User: The target is the RNA polymerase alpha subunit C-terminal domain-containing protein from Sphingobium chungbukense.

Target sequence: MAAALRGDGLSFVQVGKRMGCSATRAVQLVERHRMRASEVTDFDLNTPIHKISREVLPVRVKNALINISPRSMDVTLSDVLSLTDAELLRSYNLGRVGLSEIKDAIDQALSRSALT

Starting minibinder: MSKEERKKKIVKKIRKEAKKIKAGDSVDLELLYKILMGVDDDEVFDEEEFKALVKVAAGAYVLAKKSGDKEKLEKVRKKSYDIIGKQAKLRSQ

Computed backbone of the complex, before any changes:
Amino acid sequence: MAAALRGDGLSFVQVGKRMGCSATRAVQLVERHRMRASEVTDFDLNTPIHKISREVLPVRVKNALINISPRSMDVTLSDVLSLTDAELLRSYNLGRVGLSEIKDAIDQALSRSALT
Amino acid sequence: MSKEERKKKIVKKIRKEAKKIKAGDSVDLELLYKILMGVDDDEVFDEEEFKALVKVAAGAYVLAKKSGDKEKLEKVRKKSYDIIGKQAKLRSQ
């Protein structure tokens, strides 16, 4: 993996050579790994959605919500609840699957609120 | 009973049950459900009151899910979404 090679002390050019990609691509791969590792699964309704695990809320869905919300990168699941299903579905990147993923994330956050 | 007296009474119940939930004390699904369903959708809550309300909604959700009563679970879910969404909209203005 690109991040493991970088952790072993290889330059991005060296990582790219090992991976069969450019140094620029190696930087992107290492950065994606770091962002994924910093994401959380123990989020609540007020956690900025960009910090929520992409395994729970796909990057495609996160980007769509960031684009339609006036709070941009600060958008939370609470903010998303202020939008109707119709407003959410106007994003061409969401569809019924995206809406279901949003609702599942909200339910998970709500359950978390009882624990804290 | 006036609207303001009704709000004061339901806020007292919300705070009491939220405190029990936070402490891990035993709480009653039927009581949480009744409280949650009694909240007017257009009521304005301050930040502390709203946090307590979210705790009550969360407790009702978890207990309803454990009960296996899918109809009650959906009612709690829909009410929670509505209340939380309306409060979030008011705070973003």

The structures and outcomes here are all model-based predictions, untested by experiment.

What is the effect of the binder mutation Ala58Gly on binding?

Advisor: Positive, as predicted, so Gly58 is carried forward. In binder helix 3, Ala58 rests against the target's Leu110, Ser113 and Ala114, which glycine only grazes. Losing the methyl group may relieve crowding where the two helices meet.

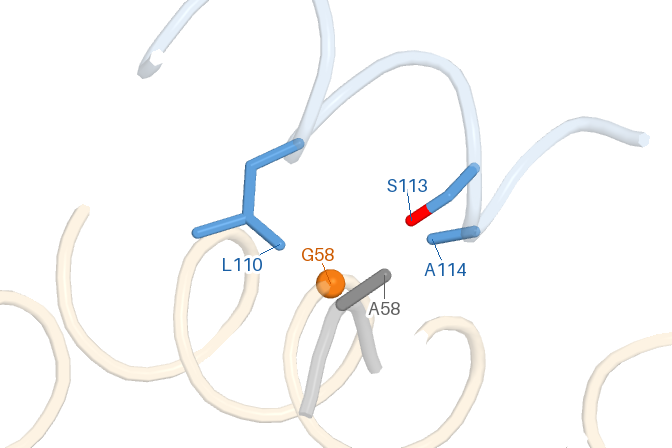
Ala58Gly, with the old side chain gray, the new residue orange, and target Leu110, Ser113 and Ala114 blue. Here and below, any dashes link polar atoms that lie close in one sampled model; a bond that most other predictions lack is treated as absent in the text.

User: Does Val62Ile bring stronger binding than the best design so far?

Advisor: No; predicted binding is about the same, and Val62 stays. This helix 3 valine contacts target Ser111. The longer isoleucine also reaches target Leu115, without evident benefit.

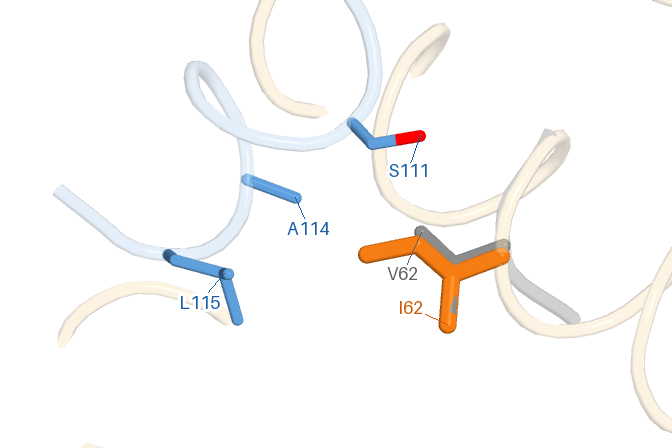
Val62Ile beside target Ser111, Ala114 and Leu115.

User: With Lys55Val, Ala57Lys, Val62Met and Gly85Asp, would the complex be more or less stable?

Advisor: Far less stable in the prediction, with no reliable binding arrangement. Valine cannot reproduce Lys55's hydrogen bonds to the target backbone at Ser113 and Thr116. In helix 4, aspartate adds bulk and charge where Gly85 skims target Ser78, Leu81 and Ser82. Either could hurt, but this step isolates neither.

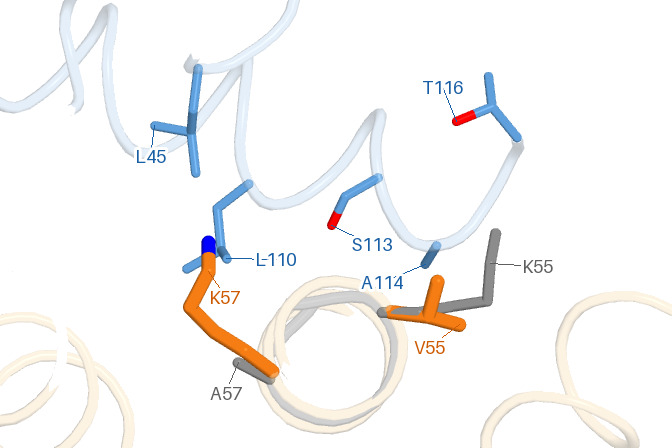
Ala57Lys and Lys55Val, overlaid on the earlier pose, near target Leu110, Ser113 and Thr116.

User: Where does a variant with Ile21Leu, Lys55Glu, Val62Ile and Arg77Met land?

Advisor: Far below the best design so far, and its predicted placement is uncertain. Methionine cannot keep the salt bridge from Arg77, in binder helix 4, to target Asp107, and glutamate cannot donate Lys55's hydrogen bonds. Both losses plausibly contribute.

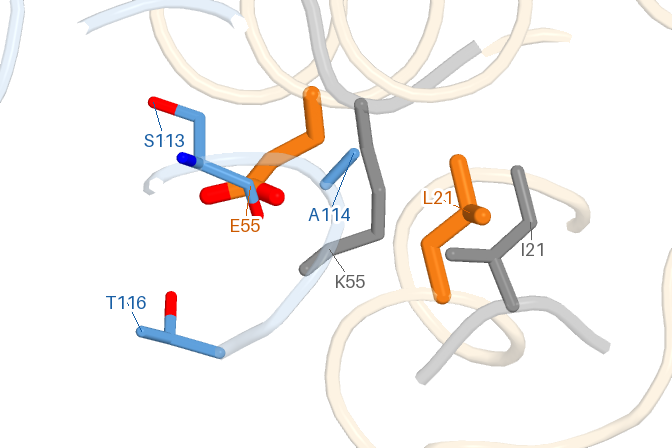
Lys55Glu and Ile21Leu with target Ser113, Ala114 and Thr116.

User: Say Ala57Val, Tyr61His, Ile84Asn and Ala88Thr go in. Gain, loss, or no real change?

Advisor: A large predicted loss, leaving no dependable structure. Binder Tyr61 lies against target Asp107 and Leu110, while binder Ile84 covers target Leu45, Ser78 and Leu81. More polar replacements probably suit those leucines poorly, though the other mutations may share the blame.

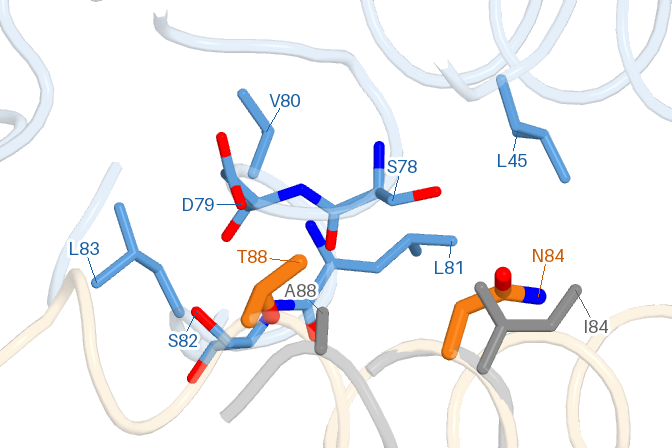
Ile84Asn and Ala88Thr, overlaid on the earlier pose, near target Leu45, Ser78 and Leu81.

User: What is the effect of Lys55Glu, Ala57Val, Tyr61Lys and Tyr81Arg?

Advisor: Strongly negative, with no settled docking predicted. Tyr81, in binder helix 4, nestles against target Leu81, Lys103 and Ile106, and hydrogen bonds to the target's Asp107 and Lys103 backbone. Trading both tyrosine rings for flexible, charged chains likely disrupts packing, and the charge reversal at 55 may compound that.

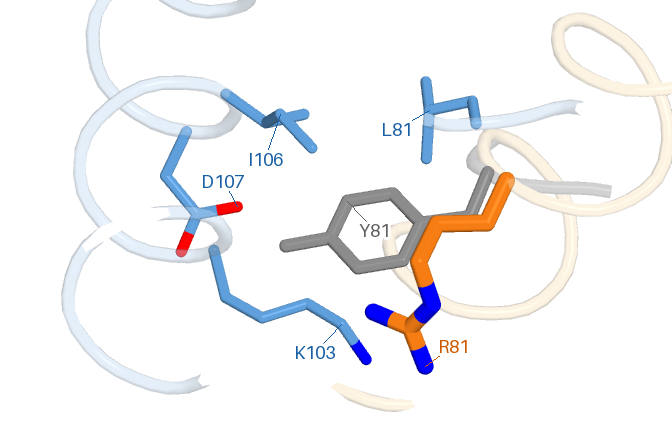
Tyr81Arg, overlaid on the earlier pose, among target Leu81, Lys103, Ile106 and Asp107.

User: Does Asp25Glu strengthen binding?

Advisor: No; predicted binding roughly matches the best design so far, so Asp25 stays. Neither acidic side chain makes lasting contact with the target from this binder loop.

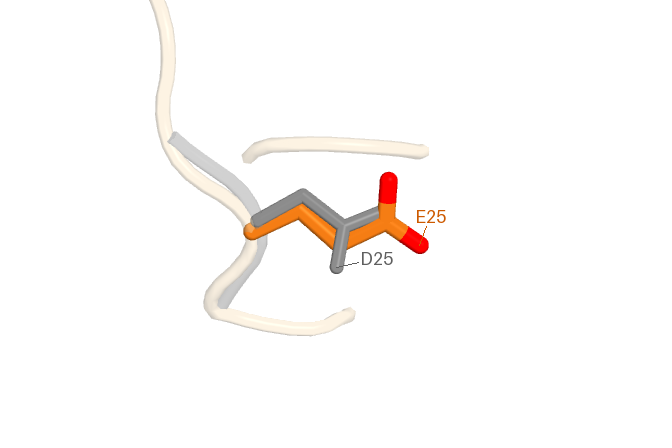
Asp25Glu, with no target residue close enough to draw.

User: Would Gly58Tyr make the complex more or less stable?

Advisor: Much less stable, by prediction, and the binder has no clear placement. Gly58 sits just off target Leu110, Ser113 and Ala114. Since even alanine fares worse than glycine, there is probably no room for a ring.

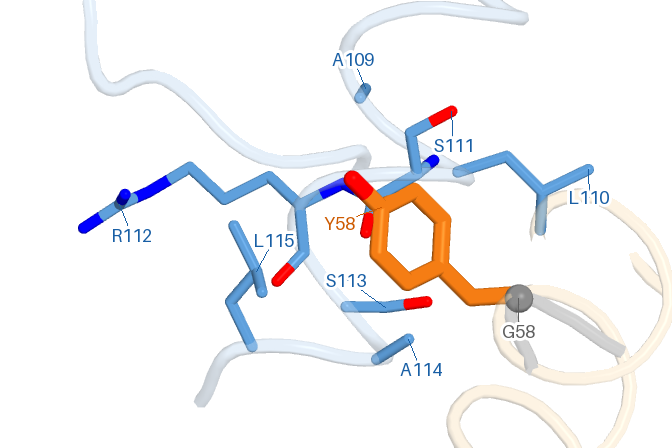
Gly58Tyr, overlaid on the earlier pose, beside target Leu110, Ser113 and Ala114.

User: Where does Tyr81Lys land?

Advisor: Far below the best design so far, without a trustworthy predicted complex. This step isolates Tyr81. Lysine could in principle pair with target Asp107, but apparently cannot replace a ring that fits against target Leu81 and Ile106 while positioning a hydroxyl for hydrogen bonding.

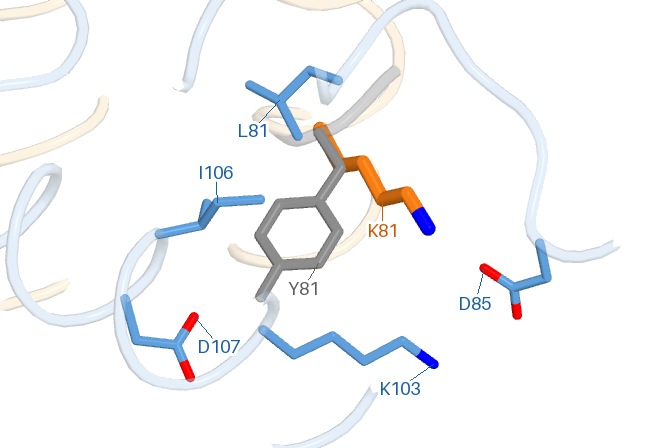
Tyr81Lys with target Leu81, Lys103, Ile106 and Asp107.

User: Say we introduce Ala88Arg. Gain, loss, or no real change?

Advisor: A predicted loss. Arginine keeps this helix 4 position's contact with target Ser78 and adds a salt bridge to target Asp79, but approaches the target's positive Arg71. Meanwhile, binder Lys89 gains contact with target Ser82, and binder Ile84 loses target Ser78. Repulsion and shifted packing may outweigh the new bridge.

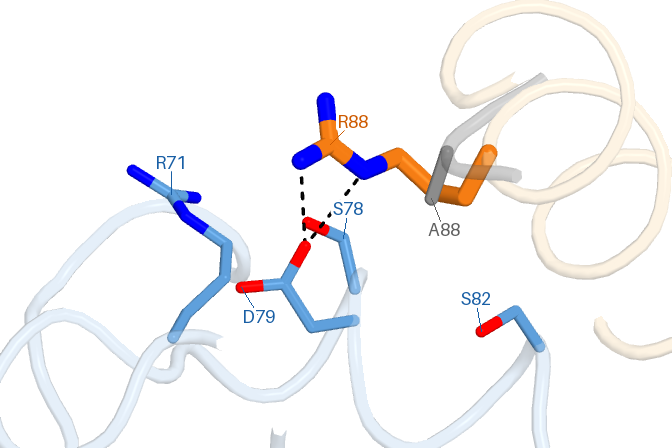
Ala88Arg near target Arg71, Ser78, Asp79 and Ser82.

User: What is the effect of Val54Tyr?

Advisor: Negative, in the prediction. This helix 3 position keeps its backbone hydrogen bond to target Ser113. Tyrosine adds packing against target Leu45, Leu110 and Ser113, plus a hydrogen bond to the target's Ala109 backbone. These added contacts do not explain the decline.

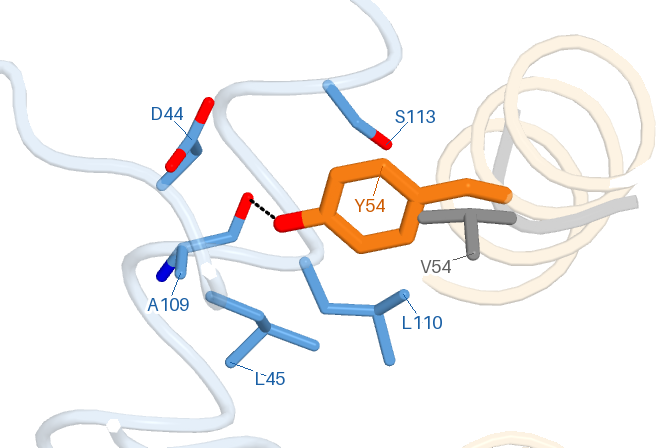
Val54Tyr with target Leu45, Ala109, Leu110 and Ser113.

User: Do Lys55Arg, Gly59Met, Val62Ile and Ser92Asn together bring stronger binding?

Advisor: Yes, stronger binding is predicted, and all four join Gly58 in the best design so far. Arg55 keeps lysine's hydrogen bonds to the target backbone and adds one at Ala114, which it also leans against. Met59 covers that same alanine, which Gly59 only brushed, and Ile62 reaches target Leu115. In helix 4, Asn92 hydrogen bonds to target Asp79, where serine had no steady partner. Binder Tyr81 loses its bond to the target's Lys103 backbone.

Val62Ile alone was neutral, which suggests the others matter, but none can be credited individually.

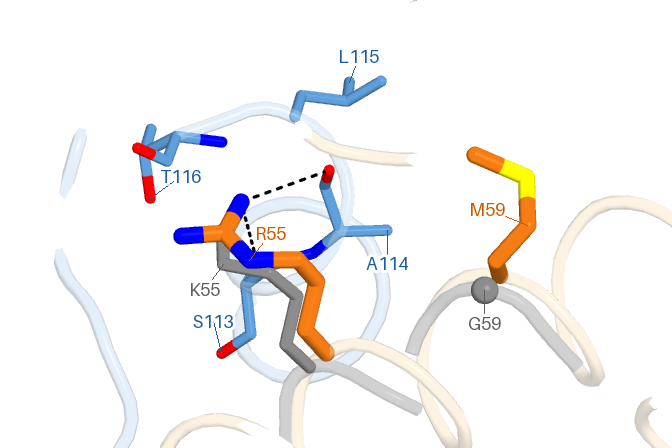
Lys55Arg and Gly59Met beside target Ser113, Ala114, Leu115 and Thr116.

User: Would Ile21Leu make that complex more or less stable?

Advisor: About equally stable, as modelled, so Ile21 stays. Leucine gives up this helix 1 position's contact with target Ala114. Binder Arg55 also loses its bond to target Ser113, and binder Arg91 nears the like charge of target Arg71, all at little apparent cost.

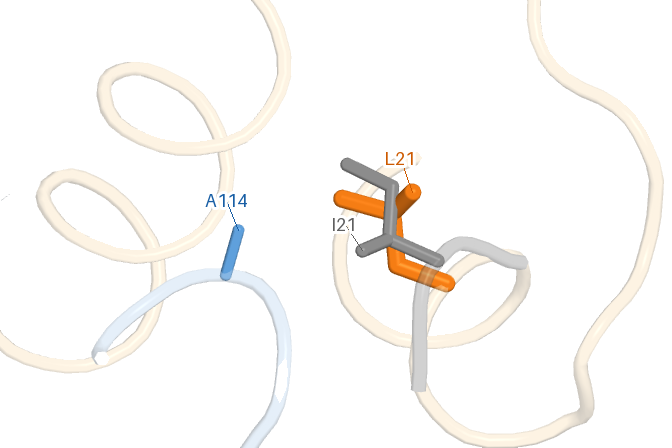
Ile21Leu with target Ala114.

User: Where does the combination of Ala57Val, Gly58Asp, Met59Ala and Ile62Arg land?

Advisor: Far below the best design so far, with no convincing fit predicted. Aspartate puts a charge into the seemingly tight space at 58, alanine shortens the side chain covering target Ala114, and arginine replaces a hydrophobic partner of target Leu115. Any of these could contribute.

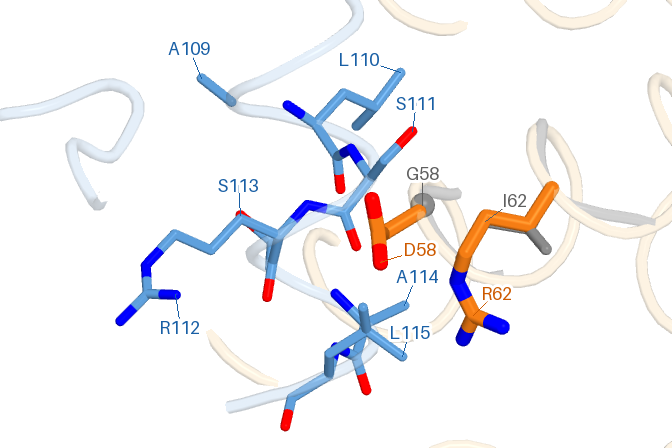
Ile62Arg and Gly58Asp, overlaid on the earlier pose, near target Leu110, Ser111, Ala114 and Leu115.

User: Suppose Arg55Lys, Gly58Ala, Ile84Leu and Asn92Ser go in. Gain, loss, or no real change?

Advisor: A large predicted loss, with the binding geometry unresolved. Three mutations restore starting residues, undoing parts of earlier gains. Only Ile84Leu is new, changing the branching against target Leu45 and Leu81. That shape may fit poorly, or Ala58 may crowd the revised interface; this step cannot separate the causes.

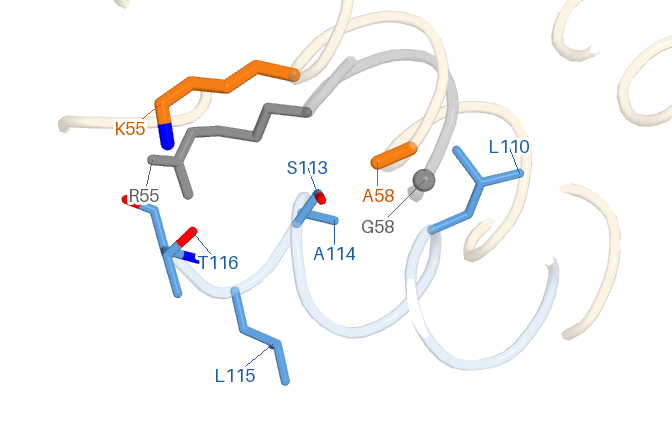
Arg55Lys and Gly58Ala beside target Leu110, Ser113, Ala114 and Thr116.

User: What is the effect of Arg77Phe?

Advisor: Strongly negative, by prediction. Phenylalanine meets target Ile106 but forfeits the salt bridge to target Asp107. The interface rearranges: binder Lys65 takes up that bridge, binder Ser80 contacts target Leu110, and binder Tyr81 bonds to the target's Leu83 backbone while leaving target Lys103. Binder Arg55 loses its bond to target Ser113, and binder Ile62 leaves target Leu115. The original bridge may therefore help hold the helices in register.

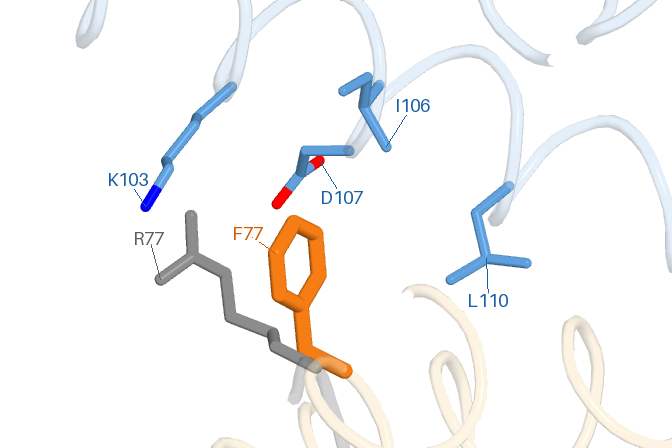
Arg77Phe among target Lys103, Ile106, Asp107 and Leu110.

User: Do Tyr61Lys, Ile62Asp, Arg77Tyr and Arg91His strengthen binding?

Advisor: No, predicted binding weakens greatly, and no well-defined complex emerges. These mutations remove the ring against target Leu110, the hydrophobic partner of target Leu115 and the charge paired with target Asp107. Those losses probably matter more than that of binder Arg91, which only skims target Asn46 and Ser78.

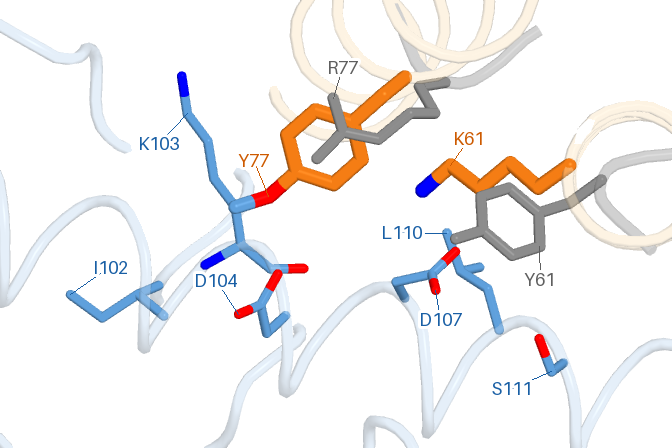
Tyr61Lys and Arg77Tyr near target Lys103, Asp107 and Leu110.

User: Which design is best overall, and what does this target want from a binder?

Advisor: The best carries Lys55Arg, Ala58Gly, Gly59Met, Val62Ile and Ser92Asn. It is predicted to bind better than the start, with a confidently modelled interface.

Final sequence: MSKEERKKKIVKKIRKEAKKIKAGDSVDLELLYKILMGVDDDEVFDEEEFKALVRVAGMAYILAKKSGDKEKLEKVRKKSYDIIGKQAKLRNQ

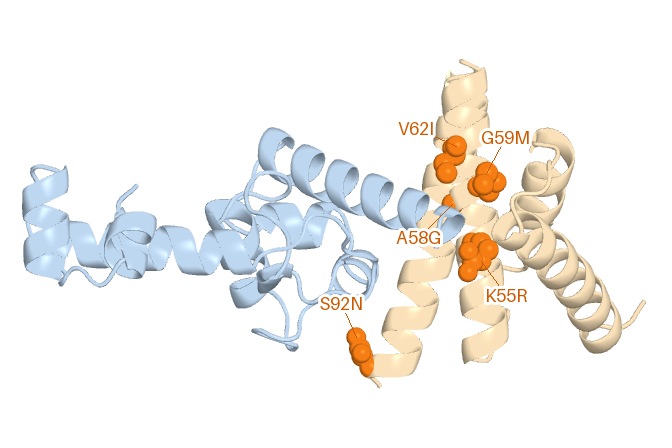
The final complex, with the target pale blue, the binder pale orange, and side chains that differ from the start as orange spheres.

In binder helix 4, the predictions favor tyrosine at 81, against target Leu81, Lys103 and Ile106, and arginine at 77, paired with target Asp107. In helix 3, they favor glycine at 58, where the target helix passes close. Single mutations support all three.

With less certainty, since the evidence comes from combined mutations, they favor an aromatic ring at binder position 61 and hydrophobic side chains at 59, 62 and 84. They also lean toward hydrogen bond donors at 55 and 92: arginine for the backbone at the target's chain end, and asparagine for target Asp79.

They disfavor bulk at binder position 58, tyrosine at 54, arginine at 88 near target Arg71, and giving up either Tyr81's ring or Arg77's charge.